The target is a hemerythrin HHE cation binding domain-containing protein from Euryarchaeota.

Target sequence: MGQNILDLLRREHVKVLSQLDELQRRGISDRAEKYNQMKNNLLPHMAGEERVFYPRLGERGLHDLVAASREEHTAIRALIDRLNSIPPTDEDSWVRLIPDLREAMRSHLDREEKTVFEATRERLDNAELLHIGDRFEEAKGKAHLRPLR

Starting minibinder: MSDDERIHEALRNVVSFMIYLARNPDNVSKKDLRKYFKQIEKLQRLLKASGDPEEPIEIMLQRQRNRIKRLLRR

Predicted starting complex, target first:
């Protein structure tokens, strides 16, 4: 039996924020590996929202909320793109920029879990939330993954 | 301040305003939109001067400039 999409997203949010907390620290010995692990969680998470979750909200009249969420994802990707250009050994640059990514993520996730999830529950029943959860996991979790459209 | 620190600060300012505008599209004054436009231009100049023209950021910045121009026209 699948999981409700809102519960899935909350769990992934906790995981990514925890990974960002670790990446903020000085002296971590495996920054490149931990950063890649964070991206491997965050990028499929955002893509799944954009491909599977957000379109269902748009169909239910939540286009403005979805548009704001998509812009927040674009801002987060811009911060990730900047981080990709910083050598993992340049700790000063990392600890300077990671807090901005974490703040953008926390602000995005707070709005999502308060405003977007509340609006979702008002418009979609539990059966649909379970179905969307199954679709989201299918989009992310297969051994022969390819980028979501 | 180093070039990297200037880019970082400029990116923070653009990202903060981008998110604010996304959440409040009807409540941003033309004065604030012109300020945001200047912040985008500053980041574009810094990225060009650094030799770091990373395509995804430049595409995002151009889209935001176009959005601001549309909003200022109203």

All structures and binding outcomes here are computational predictions, and none was measured.

## Candidate 1: Met60Leu

Met60Leu, in the binder's third helix, ranked worse than the starting design. Leucine still touched the target's Thr74, but the binder's Met18 and Ile57 both lost contacts. The shorter, branched side chain may have fitted less easily than flexible methionine.

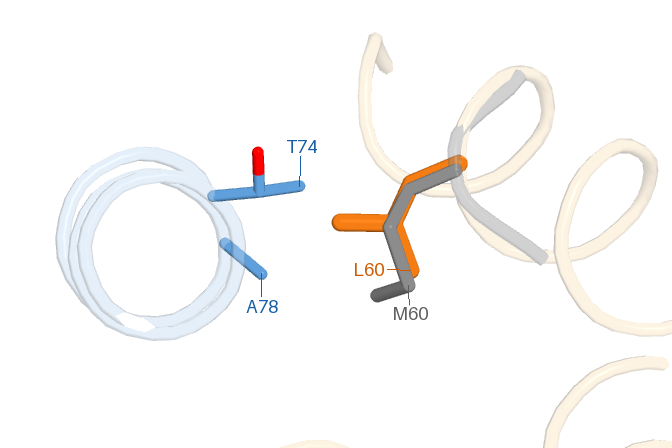
Met60Leu near the target's Thr74 and Ala78, with the old side chain in gray, the new one in orange and target residues in blue. In every panel, a dashed line is a polar contact in that particular model; a bond that most other predictions lack is treated as absent in the text.

## Candidate 2: Arg67Lys

Arg67Lys, further along that helix, was predicted to strengthen binding and became the running best. Arginine had formed a salt bridge with the target's Glu71, which lysine only grazed. Elsewhere, the binder's Met60 reached the target's Ala78, while its Ile57 left the target's Arg82. These contacts did not clearly explain the gain.

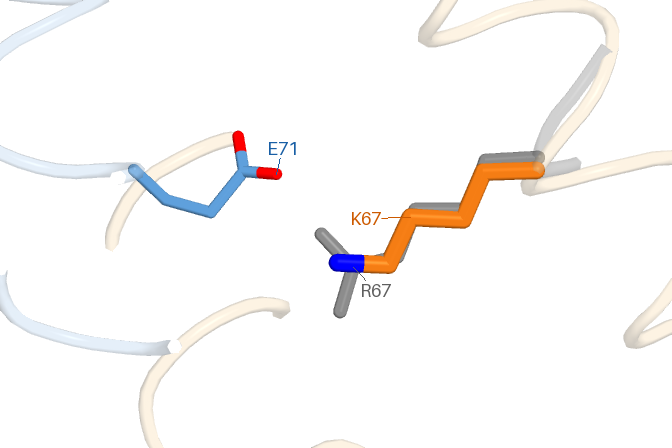
Arg67Lys beside the target's Glu71.

## Candidate 3: Glu5Arg

Glu5Arg, in the binder's first helix, ranked level with the running best and was not kept. A salt bridge with the target's Arg96 gave way to two positive charges side by side, suggesting that the original pairing contributed little.

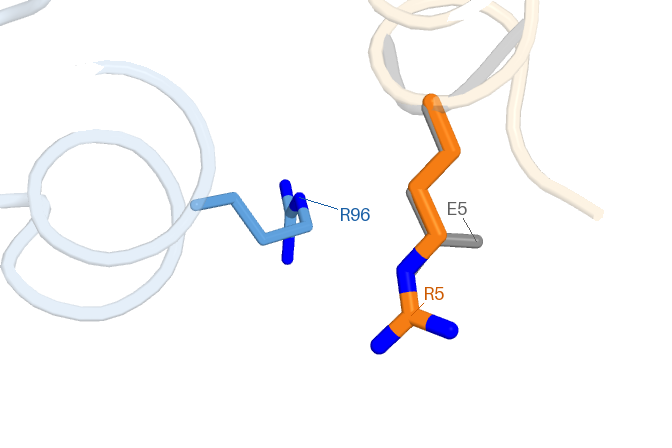
Glu5Arg beside the target's Arg96.

## Candidate 4: Ala22Ser

With Ala22Ser, predicted affinity was far lower. This first-helix alanine had rested against the target's Glu71, and serine kept that contact while also touching the target's Ala68. The contacts did not account for the drop, though a hydroxyl can be costly to bury without a hydrogen-bond partner.

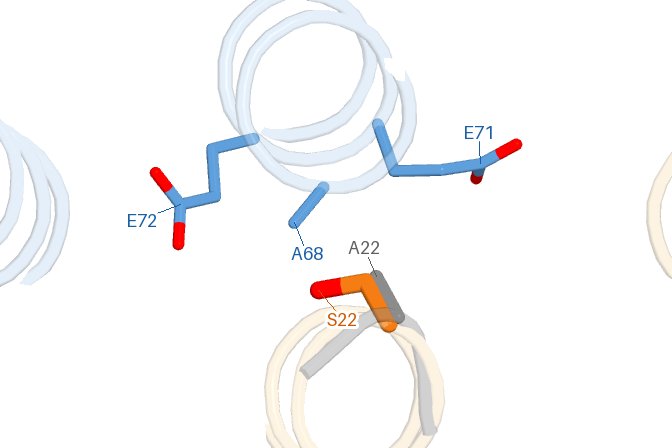
Ala22Ser with the target's Ala68, Glu71 and Glu72.

## Candidate 5: Glu5Met

The predicted effect of Glu5Met was neutral, so Glu5 stayed. Methionine lay against the target's Arg96 without a salt bridge, another sign that charge mattered little here.

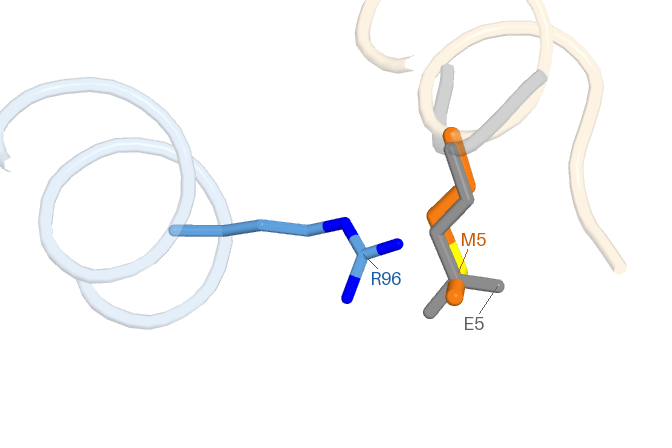
Glu5Met next to the target's Arg96.

## Candidate 6: Glu5Asp

Glu5Asp left the ranking essentially unchanged and was set aside. The shorter acid preserved the salt bridge with the target's Arg96. Negative, positive and nonpolar side chains had all fared alike at this position.

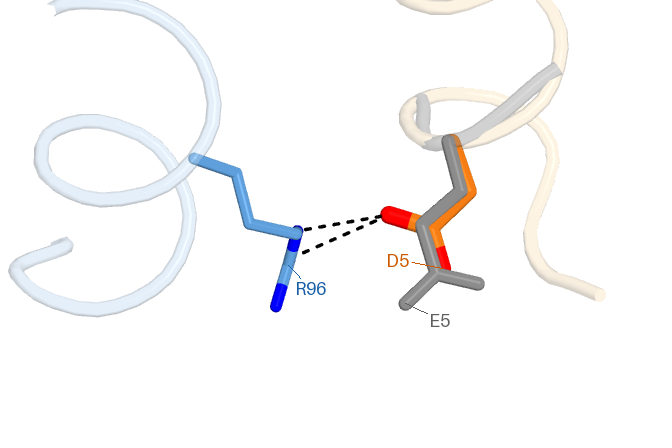
Glu5Asp and the target's Arg96.

## Candidate 7: Ala22Arg

Ala22Arg was predicted to weaken binding. In place of alanine's contact with the target's Glu71, arginine formed a salt bridge with Glu72 and a hydrogen bond to Ser107, but came close to the positive Arg111. The binder shifted, and its Val15 lost the target's Ala75 and Leu79. Together with the serine result, this suggested that position 22 suited a small, nonpolar residue.

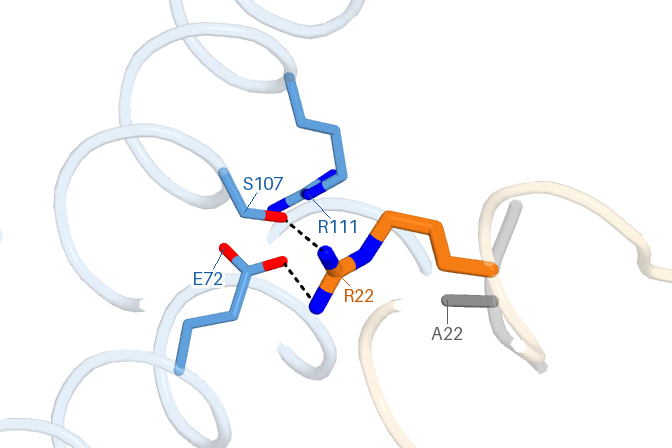
Ala22Arg with the target's Glu72, Ser107 and Arg111, the old binder overlaid on the new pose.

## Candidate 8: Arg12Val

Arg12Val, in the first helix, ranked worse than the running best. Valine still touched the target's Asp100 but could not form arginine's salt bridge. The binder also moved, separating its Val15 from the target's Leu79 and its Met18 from Thr74. A short, branched residue may have been a poor support here.

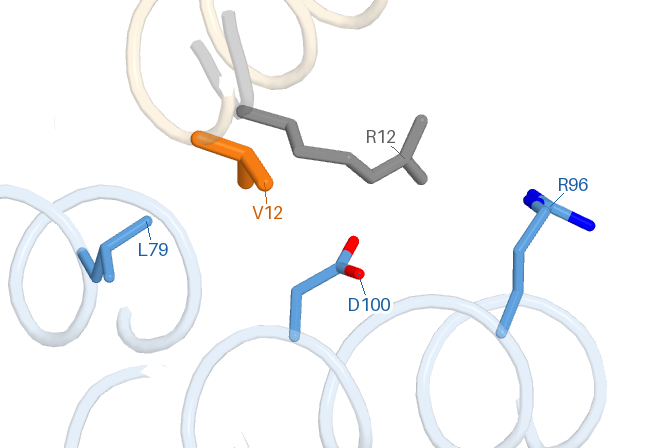
Arg12Val near the target's Leu79, Arg96 and Asp100.

## Candidate 9: Arg23Thr

The predicted effect of Arg23Thr was strongly negative. Near the end of the first helix, arginine had formed a salt bridge with the target's Glu72 and hydrogen bonds to the side chain and backbone of Ser107. Threonine scarcely reached the target. That lost network probably outweighed any relief from removing a positive charge beside the target's Arg111.

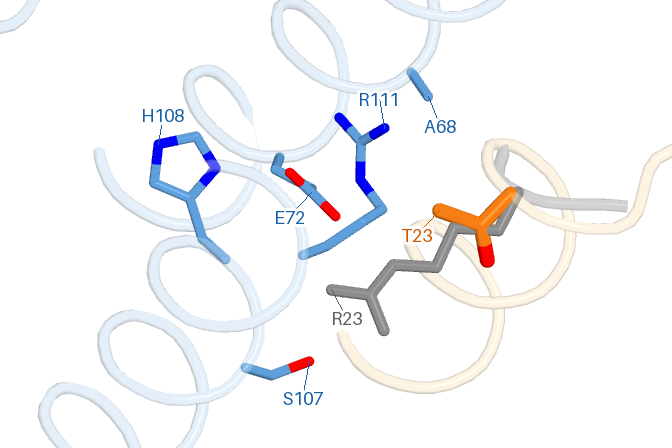
Arg23Thr among the target's Ala68, Glu72, Ser107, His108 and Arg111.

## Candidate 10: His8Gln

His8Gln, in the first helix, left predicted affinity about the same and was not adopted. Histidine had hydrogen-bonded to the target's Arg82, whereas glutamine bonded to Arg96, and both touched Leu97. It looked like an even trade.

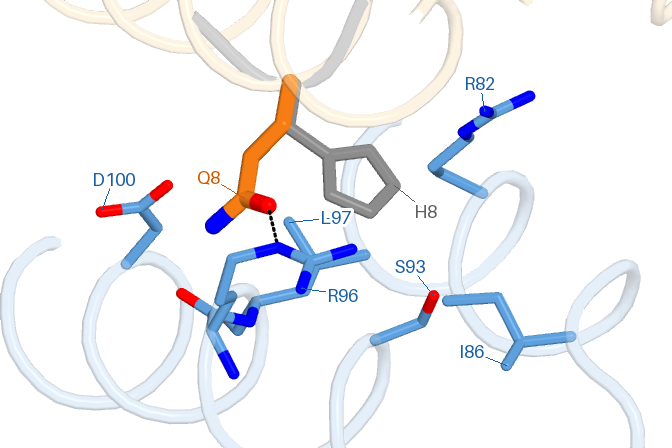
His8Gln with target residues including Arg82, Arg96 and Leu97.

## Candidate 11: Glu54Phe

Glu54Phe, in a binder loop, ranked alongside the running best without replacing it. Glutamate's salt bridge with the target's Arg82 and hydrogen bond to Ser85 disappeared, and phenylalanine only brushed Asp81. Those polar links were apparently dispensable.

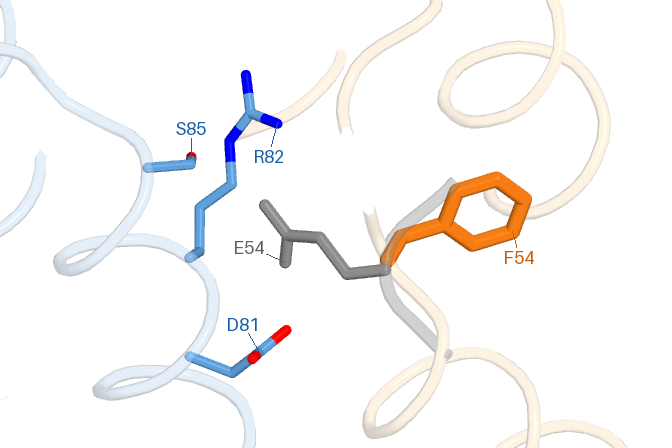
Glu54Phe near the target's Asp81, Arg82 and Ser85.

## Candidate 12: Arg12Gln

Arg12Gln was predicted to weaken binding sharply. Like valine, glutamine touched the target's Asp100 without a salt bridge, yet it fared worse. The contacts left that difference unexplained.

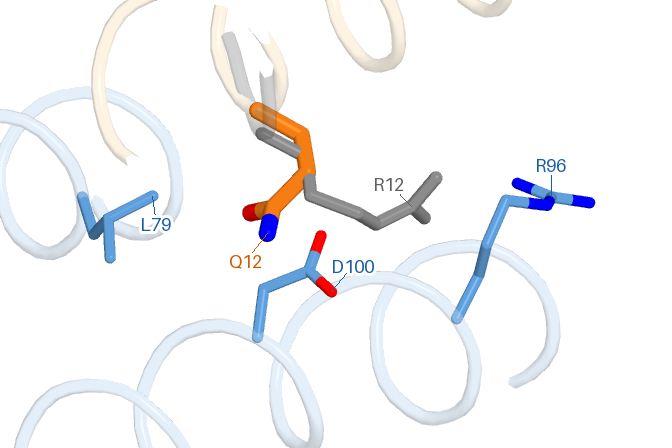
Arg12Gln with the target's Leu79, Arg96 and Asp100.

## Candidate 13: Val15Asp

Val15Asp ranked far worse. Midway along the first helix, valine had nestled against the target's Ala75 and Leu79. With aspartate, the binder could not be placed reliably, so its new contacts were unknown. The likely problem was forcing a charge, which prefers water, against a hydrophobic patch.

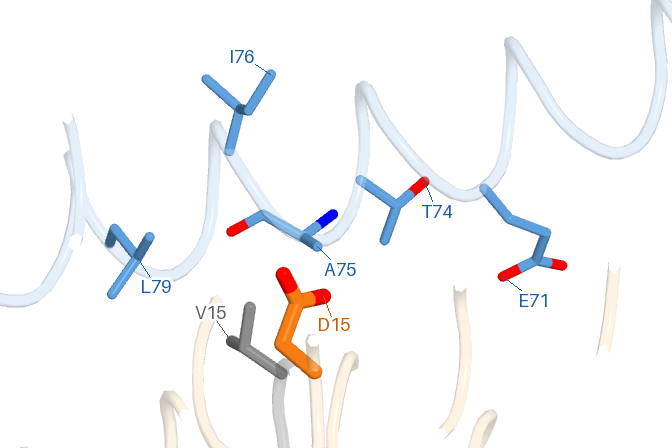
Val15Asp overlaid on the earlier design's pose, with target residues including Ala75 and Leu79.

## Candidate 14: His8Arg

His8Arg made no real difference to predicted affinity and was dropped. Arginine gave up histidine's hydrogen bond to the target's Arg82, formed a salt bridge with Asp100 and lay against Arg96 and Leu97. The positive surroundings may have offset the new pairing.

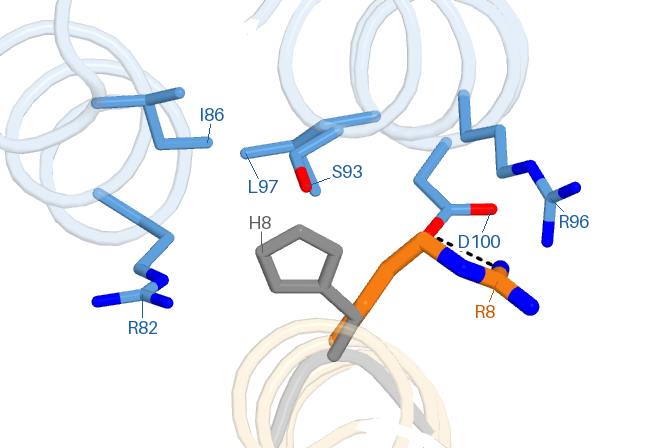
His8Arg among target residues including Arg82, Arg96, Leu97 and Asp100.

## Candidate 15: His8Asp

Predicted affinity was higher with His8Asp, which joined Arg67Lys in the new running best. Where histidine had offered the target's Arg82 a hydrogen bond, aspartate formed salt bridges with both Arg82 and Arg96, still touching Leu97. The binder's Glu54 and Ile57 also gained contact with Arg82, while its Glu5 lost the bridge to Arg96. A negative charge between these arginines probably supplied what glutamine and arginine could not.

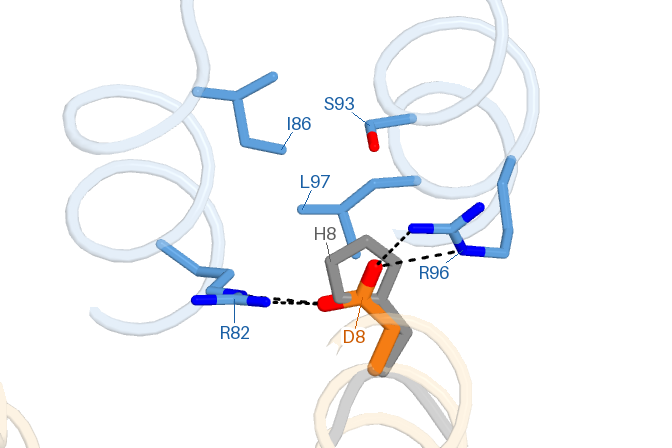
His8Asp with target residues including Arg82, Arg96 and Leu97.

## Candidate 16: Arg12Met

Arg12Met ranked about even with the new running best, so Arg12 remained. Methionine touched the target's Asp100 without a salt bridge, so that bridge alone seemed not to explain the valine and glutamine results. A long side chain with a nonpolar stem may have been what counted. However, only methionine was tried alongside the binder's Asp8, which could have changed what this position needed.

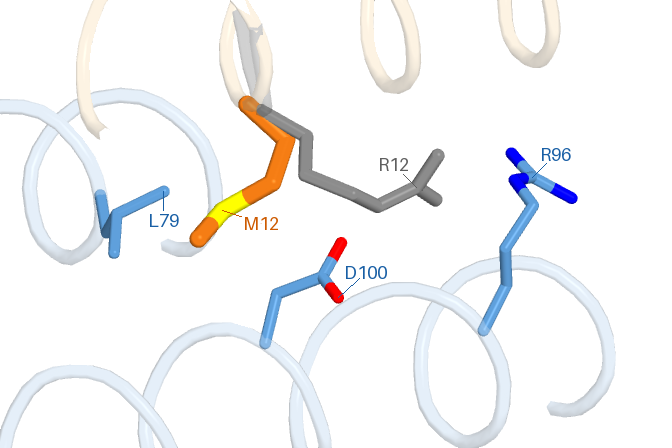
Arg12Met beside the target's Leu79, Arg96 and Asp100.

## Candidate 17: Ile7Leu

Ile7Leu, in the first helix, had a neutral predicted effect and was not carried forward. Both residues leaned against the target's Arg82, whose hydrocarbon stem apparently accepted either shape.

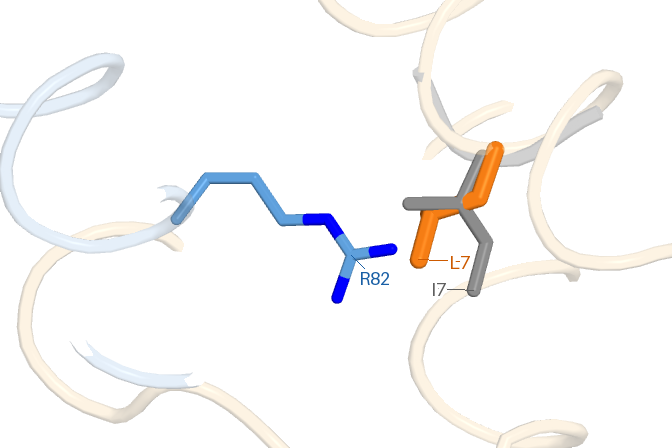
Ile7Leu beside the target's Arg82.

## Candidate 18: Leu11Arg

Leu11Arg brought a steep fall in predicted affinity. This first-helix leucine had contacted the target's Leu79 and Arg82, whereas arginine lost Leu79 and put a positive charge beside Arg82. The binder's Asp4 and Ile7 also lost Arg82, and its Val15 lost Leu79. Repulsion and disrupted hydrophobic packing probably both contributed.

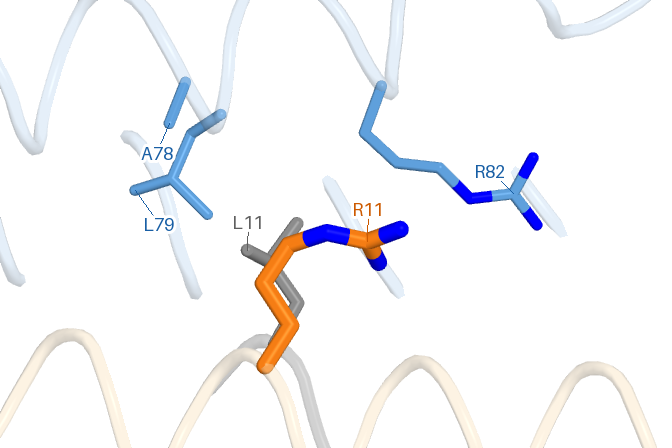
Leu11Arg with the target's Ala78, Leu79 and Arg82.

## The final design

The best design overall carried His8Asp/Arg67Lys. It ranked better than the starting design, and its interface was predicted with confidence.

Final minibinder: MSDDERIDEALRNVVSFMIYLARNPDNVSKKDLRKYFKQIEKLQRLLKASGDPEEPIEIMLQRQRNKIKRLLRR

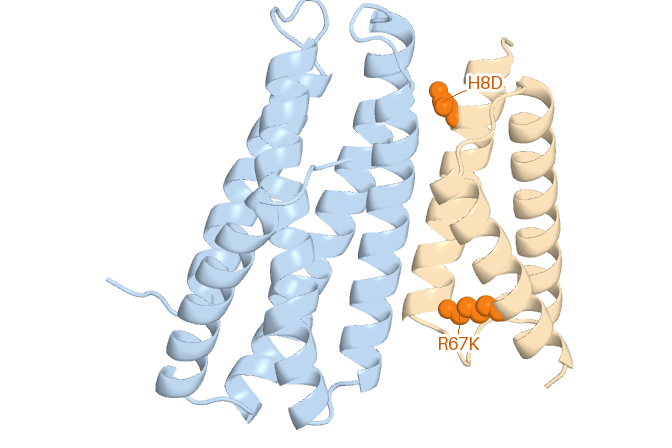
The final complex, with the target in pale blue, the binder in pale orange and the side chains that differ from the start as orange spheres.

## What this target wants

The predictions favored a first helix that set hydrophobic residues, Leu11 and Val15, against the target's Ala75, Leu79 and the stem of Arg82. Polar anchors flanked them: the binder's Asp8 between the target's Arg82 and Arg96, and the binder's Arg23 reaching Glu72 and Ser107.

Elsewhere on the binder, the models preferred a small, nonpolar alanine at 22 and a long arginine at 12, where methionine also served alongside Asp8. In the third helix, they favored methionine over leucine at 60 and lysine over arginine at 67. Positions 5, 7 and 54 tolerated the substitutions tried.

The predictions argued against charge at 11 or 15, serine or arginine at 22, valine or glutamine at 12, and shortening Arg23 to threonine. A salt bridge alone was a poor guide to predicted affinity: several were expendable, and a new one brought no gain when it came with a shifted pose and lost hydrophobic contacts.